The target was a bacterial prophage protein.

Target sequence: MNHISPKPSKSITGIMCTTFGHKYKVTRKVTNHINEYKCSHCGKEVTDNMSGKLEVLTYKIKKVNSTLSVYFQKRSSRVTRQSA

Starting binder sequence: SEEEALYRRRMGAVSMVPEDAANSPNAILIRRYRREFIDVMDNESLSVRERLDAGFRILDKIVAVGLAN

Co-folded model of the target and the binder:
């Protein structure tokens, strides 16, 4: 009973992920070079960084990614011609 | 190799993006522009209008890079 478990479903998997590594799956495609990922075991969220690795998906970056996703989608859906 | 091992422990090796795709010039550039966008929006020395004006210019660069692949 010494473990703090705000969501019981994650306490054991979180320890195993920290010890053995995470298994990330794409949860949102922000642009064709920026995705969001979530560990299918512990739920840790990450996104692509500028060195080609993954970094923690903070709330600030998640909001930025949402802005990018909307802007990129609007430009891409006008697709053939963003010409007004 | 020690840096790679630390990265794998922190991020999980089995779900890594393929290195070629992760390091292409356009991928690096678009992610750098995202960093610049974050920095502009956090710049409390700029007015809201100045942040939006600079931010939209950066967003246009991101779109141009992404559409160019």
């Amino acid at each position: 009973m010494n473990h703090i478990s705000p969501k019981p479903s994650k306490s054991i998997t979180g320890i195993m992920c920290t010890t053995f590594g995470h298994k990330y799956k794409v949860t949102r495609k922000v642009t064709n070079h920026i995705n969001e990922y979530k560990c299918s075991h512990c739920g840790k969220e990450v996104t692509d960084n500028m060195s080609g690795k993954l970094e923690v998906l903070t709330y600030k970056i998640k909001k930025v990614n949402s802005t990018l996703s909307v802007y990129f989608q609007k430009r891409s859906s006008r697709v053939t011609r963003q010409s007004a | 190799s020690e840096e790679e091992a630390l990265y794998r422990r922190r991020m999980g090796a089995v779900s890594m993006v393929p290195e070629d795709a992760a390091n292409s010039p356009n991928a690096i550039l678009i992610r750098r522009y995202r960093r610049e966008f974050i920095d502009v929006m956090d710049n409390e020395s700029l007015s809201v209008r100045e942040r939006l004006d600079a931010g939209f210019r950066i967003l246009d660069k991101i779109v141009a890079v992404g559409l160019a692949n």

Every structure here was predicted, and all binding outcomes were inferred from those models rather than measured.

## Round 1

Binding to the target under S15D/R34K/I62L was predicted to be severely impaired, with no reliable bound model. The starting design remained the parent. Its R34, in helix 3, hydrogen-bonded to target T47, N65 and the D48 backbone and formed a salt bridge with E55. Lysine keeps the charge but probably could not reproduce that network. The binder's loop residue S15 had also contacted target K23 and Y24, and I62 had met target L68, so the cause was not isolated.

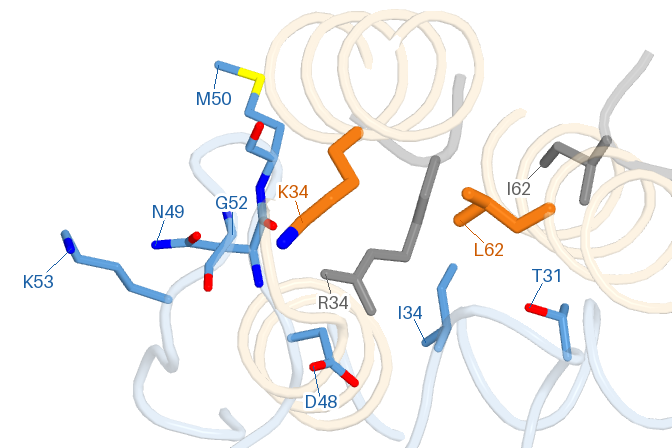
R34K and I62L laid onto the parent's pose with target I34, D48, N49 and M50; old side chains are gray, new ones orange and target residues blue. Only one of the repeated predictions is pictured each time, with dashes for its possible hydrogen bonds; the description keeps to bonds found in a majority of the models.

## Round 2

With Y7L/L59S, the binder's predicted hold on the target loosened sharply, and its placement became uncertain. Y7 in helix 1 had no consistent target contact, whereas L59 in helix 4 lay against target L68 and Y71. A small, polar serine would cover that hydrophobic patch poorly, making it the likelier cause. Both substitutions were dropped.

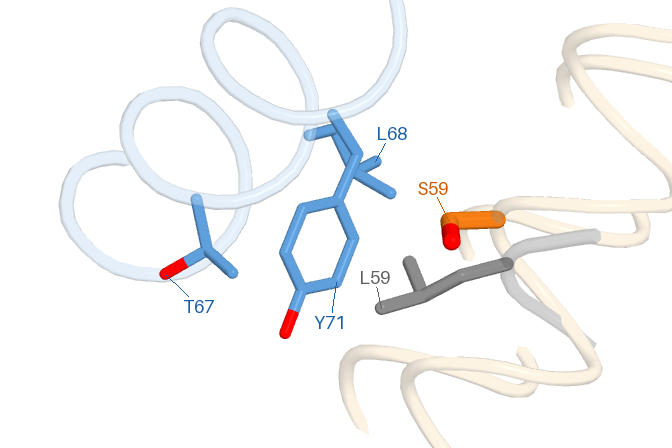
L59S with target T67, L68 and Y71.

## Round 3

Engineered into the parent, D42L/L59M tightened predicted binding, and the variant became the new parent. Position 42 in helix 3 gave up its salt bridge with target K60, but leucine still rested against that residue and also reached V64. M59 kept the contacts with target L68 and Y71. Elsewhere, binder F37 gained target L68, and binder R31 traded its salt bridge with target D48 for contacts at G52 and the M50 backbone. Broader hydrophobic packing may have outweighed the lost charge pairs.

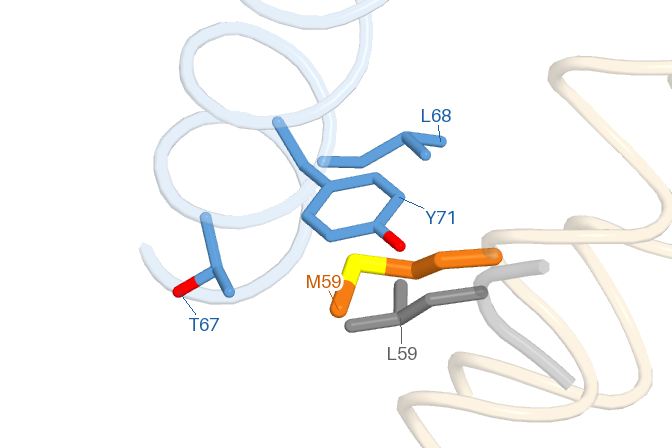
L59M with target T67, L68 and Y71.

## Round 4

Relative to the parent, R34Y/E44W/G66L greatly weakened the predicted association and was rejected. No dependable complex emerged. A bulky tyrosine may not have fitted where R34 bonded to target T47, D48 and N65. Leucine could also have crowded the backbone hydrogen bond from G66, in helix 4, to target N32. The binder's loop residue E44 had only grazed target K60.

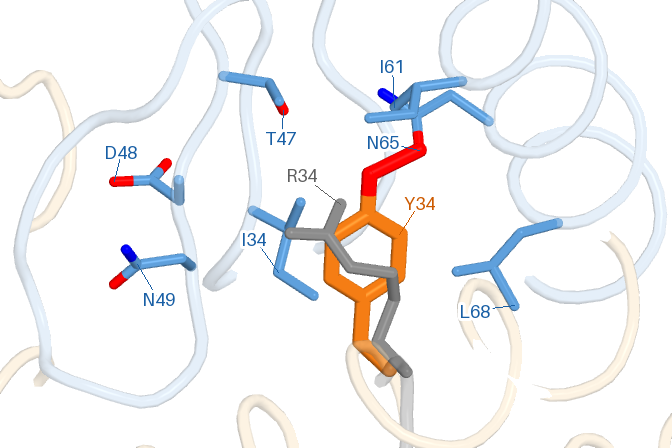
R34Y with target I34, T47, D48, N65 and L68.

## Round 5

Modelled binding under F37Y/F56N/D60Y was badly impaired, with no convincing docked position, and the parent stood. F37 in helix 3 had sat against target V64 and L68, a nonpolar setting for an added hydroxyl. In helix 4, F56 had leaned on target Y71, while D60 hydrogen-bonded to it and paired with target R75. Losing the aromatic contact or the charge pair could each have contributed.

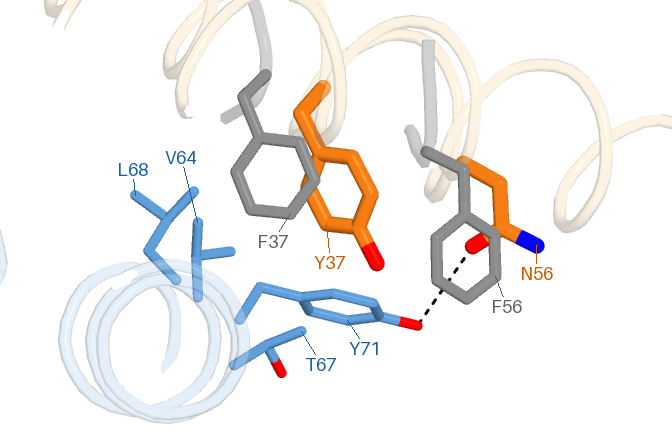
F37Y and F56N with target V64, T67, L68 and Y71.

## Round 6

With R31Q/L42F/I62L, the computed hold became far looser, and the variant, which could not be docked reliably, was set aside. R31 in helix 3 had bonded to the backbone of target N49 and M50, which a shorter glutamine might not reach. The other substitutions stayed hydrophobic but changed the shapes facing target K60 and V64 (from position 42) and L68 and F72 (from position 62).

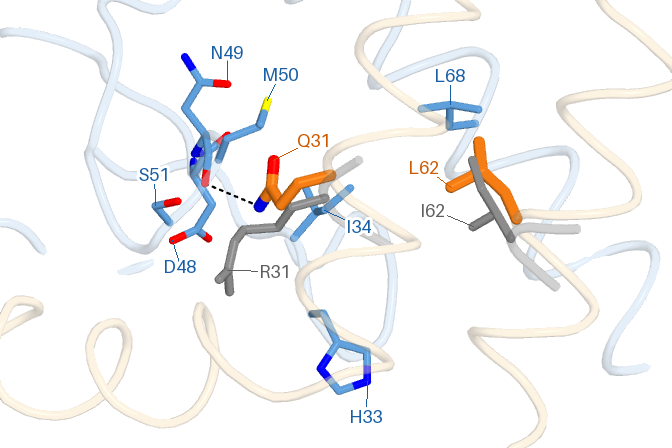
R31Q and I62L with target I34, N49, M50 and L68.

## Round 7

Introduced into the parent, V17F/R31M/L42A drastically loosened predicted binding and left no trustworthy pose. Methionine lacks the hydrogen-bond donors that R31 offered the target backbone, and alanine would probably fall short of target V64. Binder V17, in a loop, had only brushed target Y37 and D48. None of the substitutions was kept.

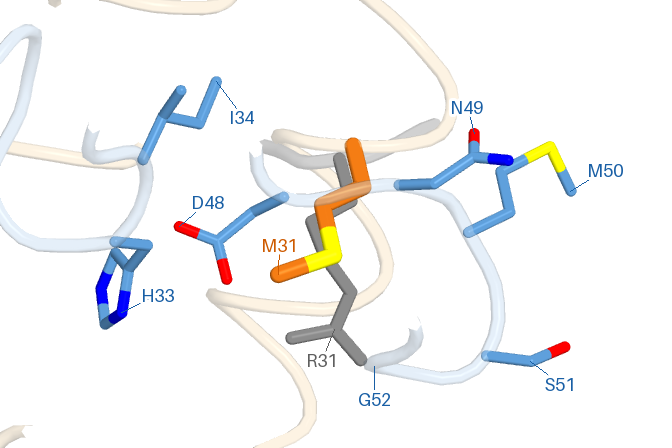
R31M with target I34, N49, M50 and G52.

## Round 8

Compared with the parent, V14W/R34D was predicted to weaken the association greatly, and it was discarded without a credible bound model. V14 in helix 1 had no regular target partner. Aspartate at position 34 would replace a hydrogen-bond donor with a negative charge near target D48 and E55, plausibly the larger problem.

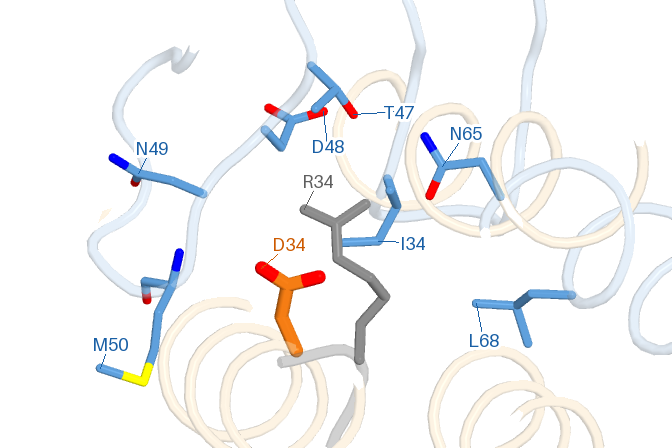
R34D laid onto the parent's pose with target I34, T47, D48 and N65.

## Round 9

Predicted binding under S15G/R34H/N69Q was improved, and all three substitutions were carried forward. H34 kept the packing against target I34 and the hydrogen bond to N65, while giving up T47, D48 and L68. The full arginine network was therefore dispensable here, and a compact ring able to bond to target N65 may have suited the site. G15 and Q69 made no lasting contacts. Binder M41 and L67 gained target V64 and F72, respectively, although binder I38 lost V64. No single substitution could be credited.

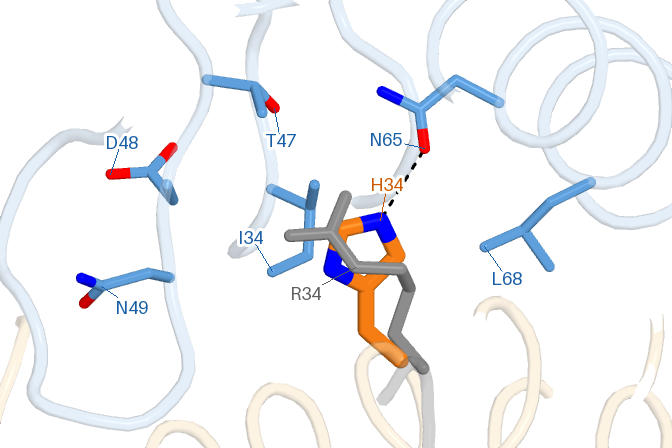
R34H with target I34, T47, D48, N65 and L68.

## Round 10

With A13H/G15S/P18V, the predicted hold was essentially unchanged, so the parent was retained. These positions, in helix 1 and the following loop, made no persistent target contacts before or after, which probably explained their tolerance. Binder L67 lost its contact with target F72 at little apparent cost.

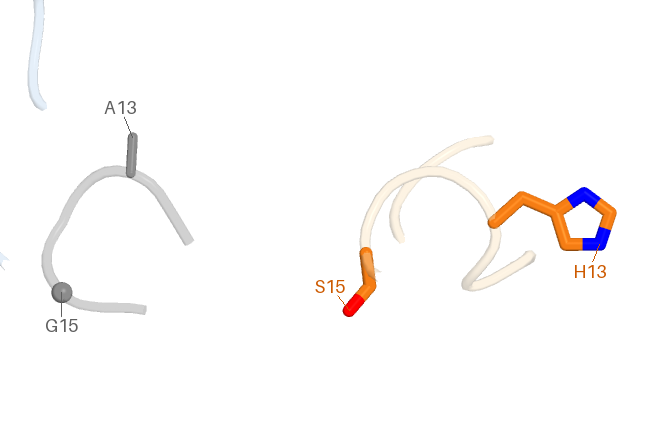
G15S and A13H, with the old binder laid onto the new pose and no target residue close enough to draw.

## Round 11

Built into the parent, N26H/A27T loosened modelled binding and was not adopted. Both positions lay in helix 3 near target H33. T27 still touched it, but H26 lost the faint contact that asparagine had made, and binder I62 parted from target F72. A branched threonine may have sat less comfortably than alanine, though the contacts offered no clear explanation.

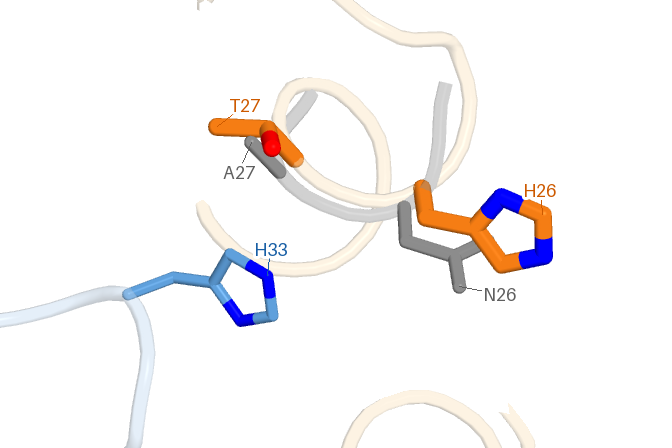
A27T and N26H with target H33.

## Round 12

Relative to the parent, G15S/R35K/L67F weakened the computed association, and the parent was kept. In helix 3, K35 still met target M50 but lacked arginine's salt bridge to target E55. In helix 4, F67 retained target F72 and S76 while exchanging V79 for R75. Either change could have mattered. Position 15 again made no steady contact.

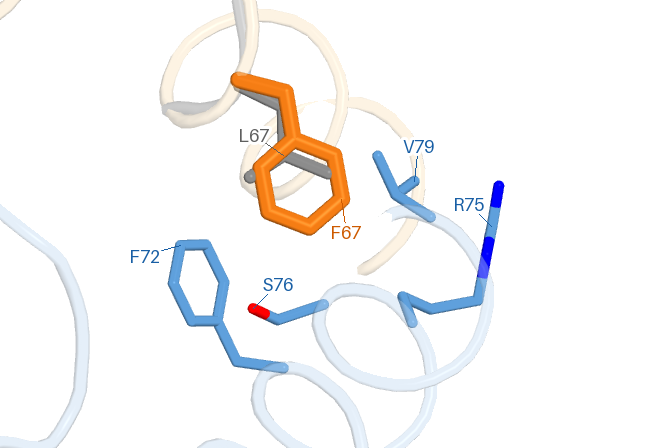
L67F with target F72, R75, S76 and V79.

## Round 13

Binding under P18K/A27L/R35A was predicted to be impaired, and the variant was dropped. The binder shifted on the target, and its I62 lost target F72. A35 still touched target M50, but the E55 salt bridge was gone again. L27 stayed on target H33, and K18 found no partner. As in rounds 11 and 12, enlarging A27 or replacing R35 accompanied a decline, suggesting that both residues suited their sites.

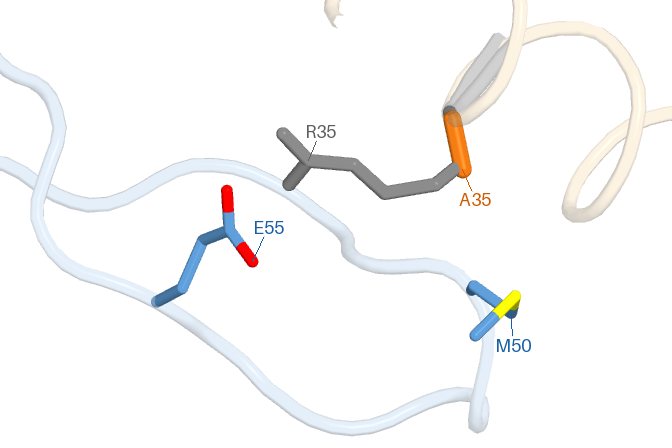
R35A with target M50 and E55.

## Round 14

With A5E/L6A/I30M, the predicted hold tightened, and this variant became the parent. M30 in helix 3 kept target H33 and I34 and added T31, perhaps because a long, flexible chain could follow that surface. Binder M16 gained target V26, while binder M59 and L67 lost target T67 and F72, respectively. Positions 5 and 6 in helix 1 had no stable target contacts, though an indirect contribution remained possible.

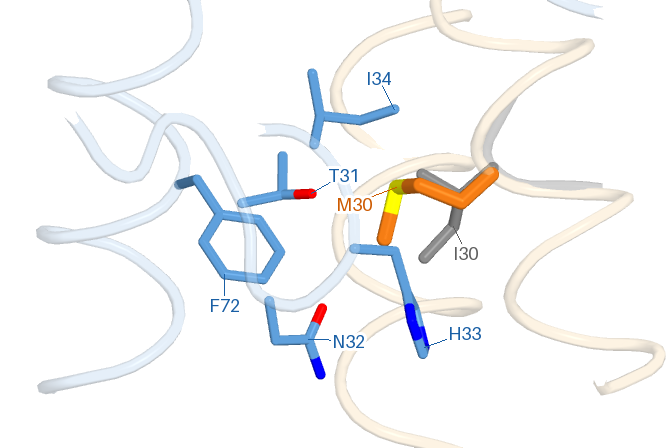
I30M with target T31, N32, H33 and I34.

## Round 15

Engineered into the parent, E3R/F37E/F56L severely loosened predicted binding, leaving the complex unresolved. Glutamate at position 37 would put a charge against hydrophobic target V64 and L68, a likely penalty. Leucine also removed the aromatic ring that F56 had presented to target Y71. E3 in helix 1 had no sustained target contact. The variant was rejected.

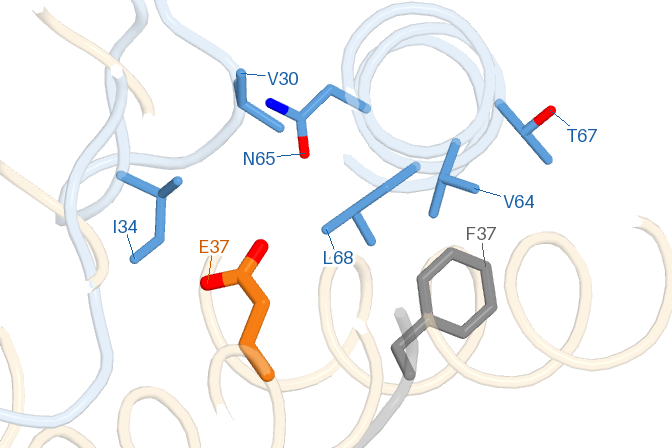
F37E laid onto the parent's pose with target V64, N65, T67 and L68.

## Round 16

Compared with the parent, M30F/L42R/F56S greatly weakened the modelled association, gave no reliable pose and was discarded. A rigid ring may not have fitted M30's place against target T31, H33 and I34. Arginine at position 42 would bring like charge toward target K60, and serine would offer target Y71 little surface.

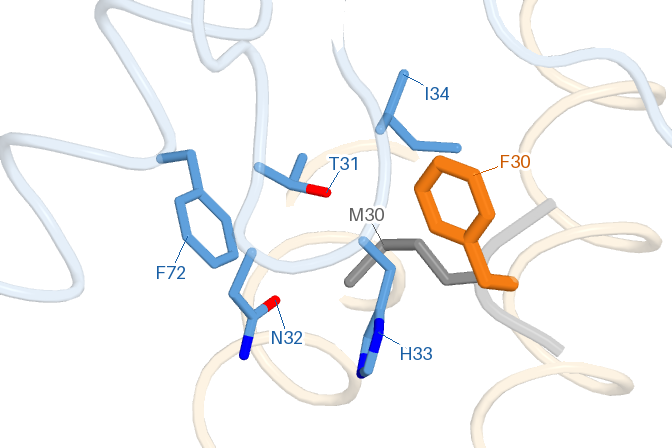
M30F laid onto the parent's pose with target T31, H33 and I34.

## Round 17

Computed binding under V17N/R31A was impaired, so the parent stayed. R31 had spanned target I34, N49, M50 and G52, whereas alanine reached only M50. The pose moved, and binder M16 and R32 lost target V26 and M50, respectively. Position 17 had no steady contact either way, pointing to the truncation as the likely cause. A bound pose survived, so losing R31 alone may not have explained the larger declines in rounds 6 and 7.

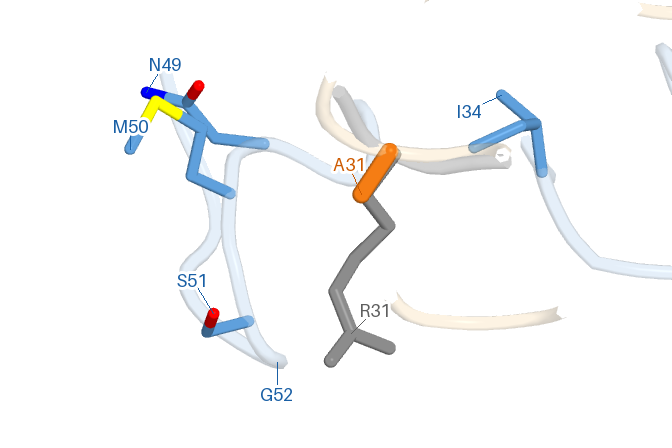
R31A with target I34, N49, M50 and G52.

## Round 18

With Y7D/M30Y/I38W, the predicted hold loosened dramatically, and no binding position could be trusted. Large rings replaced M30, beside target T31, H33 and I34, and I38, which met target I61 from helix 3. Crowding was a plausible cause. Y7 lacked regular target contacts but might have supported the binder's fold. Nothing was carried forward.

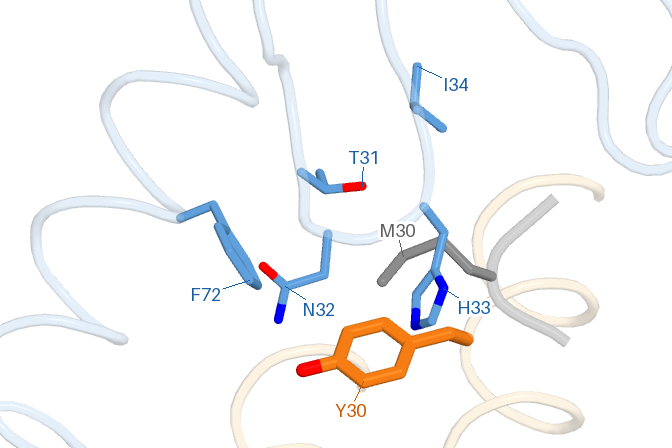
M30Y with target T31, H33 and I34.

## Round 19

Added to the parent, A21G/L42Q/D60A loosened predicted binding severely and was rejected, with no dependable complex. Alanine could supply neither D60's hydrogen bond to target Y71 nor its salt bridge to R75. Glutamine made the contact with target V64 more polar, and glycine may have destabilized helix 2, where A21 had no consistent target partner.

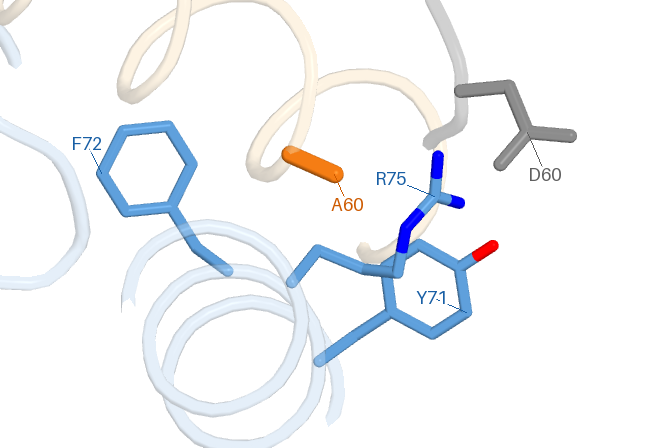
D60A laid onto the parent's pose with target Y71, F72 and R75.

## Final design and target preferences

The best design came from round 14 and carried A5E/L6A/S15G/I30M/R34H/D42L/L59M/N69Q. It was predicted to bind far better than the starting design, with a confidently modelled interface.

Final binder sequence: SEEEEAYRRRMGAVGMVPEDAANSPNAILMRRYHREFIDVMLNESLSVRERLDAGFRIMDKIVAVGLAQ

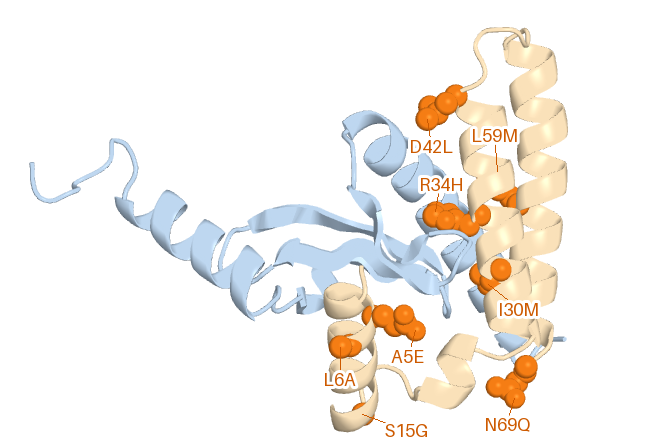
The whole final complex, with the target pale blue, the binder pale orange and side chains that differ from the start as orange spheres.

Binder helices 3 and 4 carried most of the interface. The predictions favored hydrophobic coverage of the target's helical face: binder F37, M41 and L42 around target V64, I38 on I61, and F56, M59, I62 and V63 across target L68, Y71 and F72. Beside target H33, they favored a small residue at binder position 27 and a flexible methionine at 30.

The preferred polar partners were binder H34 for target N65, R35 for target E55 and D60 for target Y71 and R75. A long arginine at 31 covered the target around M50, and the backbone of binder G66 bonded to target N32.

Because substitutions always came in groups, individual preferences remained inferences. The predictions argued against bulky aromatics at binder positions 30 and 38, lysine, tyrosine or aspartate at 34, polar replacements at 37, 56 and 59, positive charge at 42, and giving up R31, R35 or D60.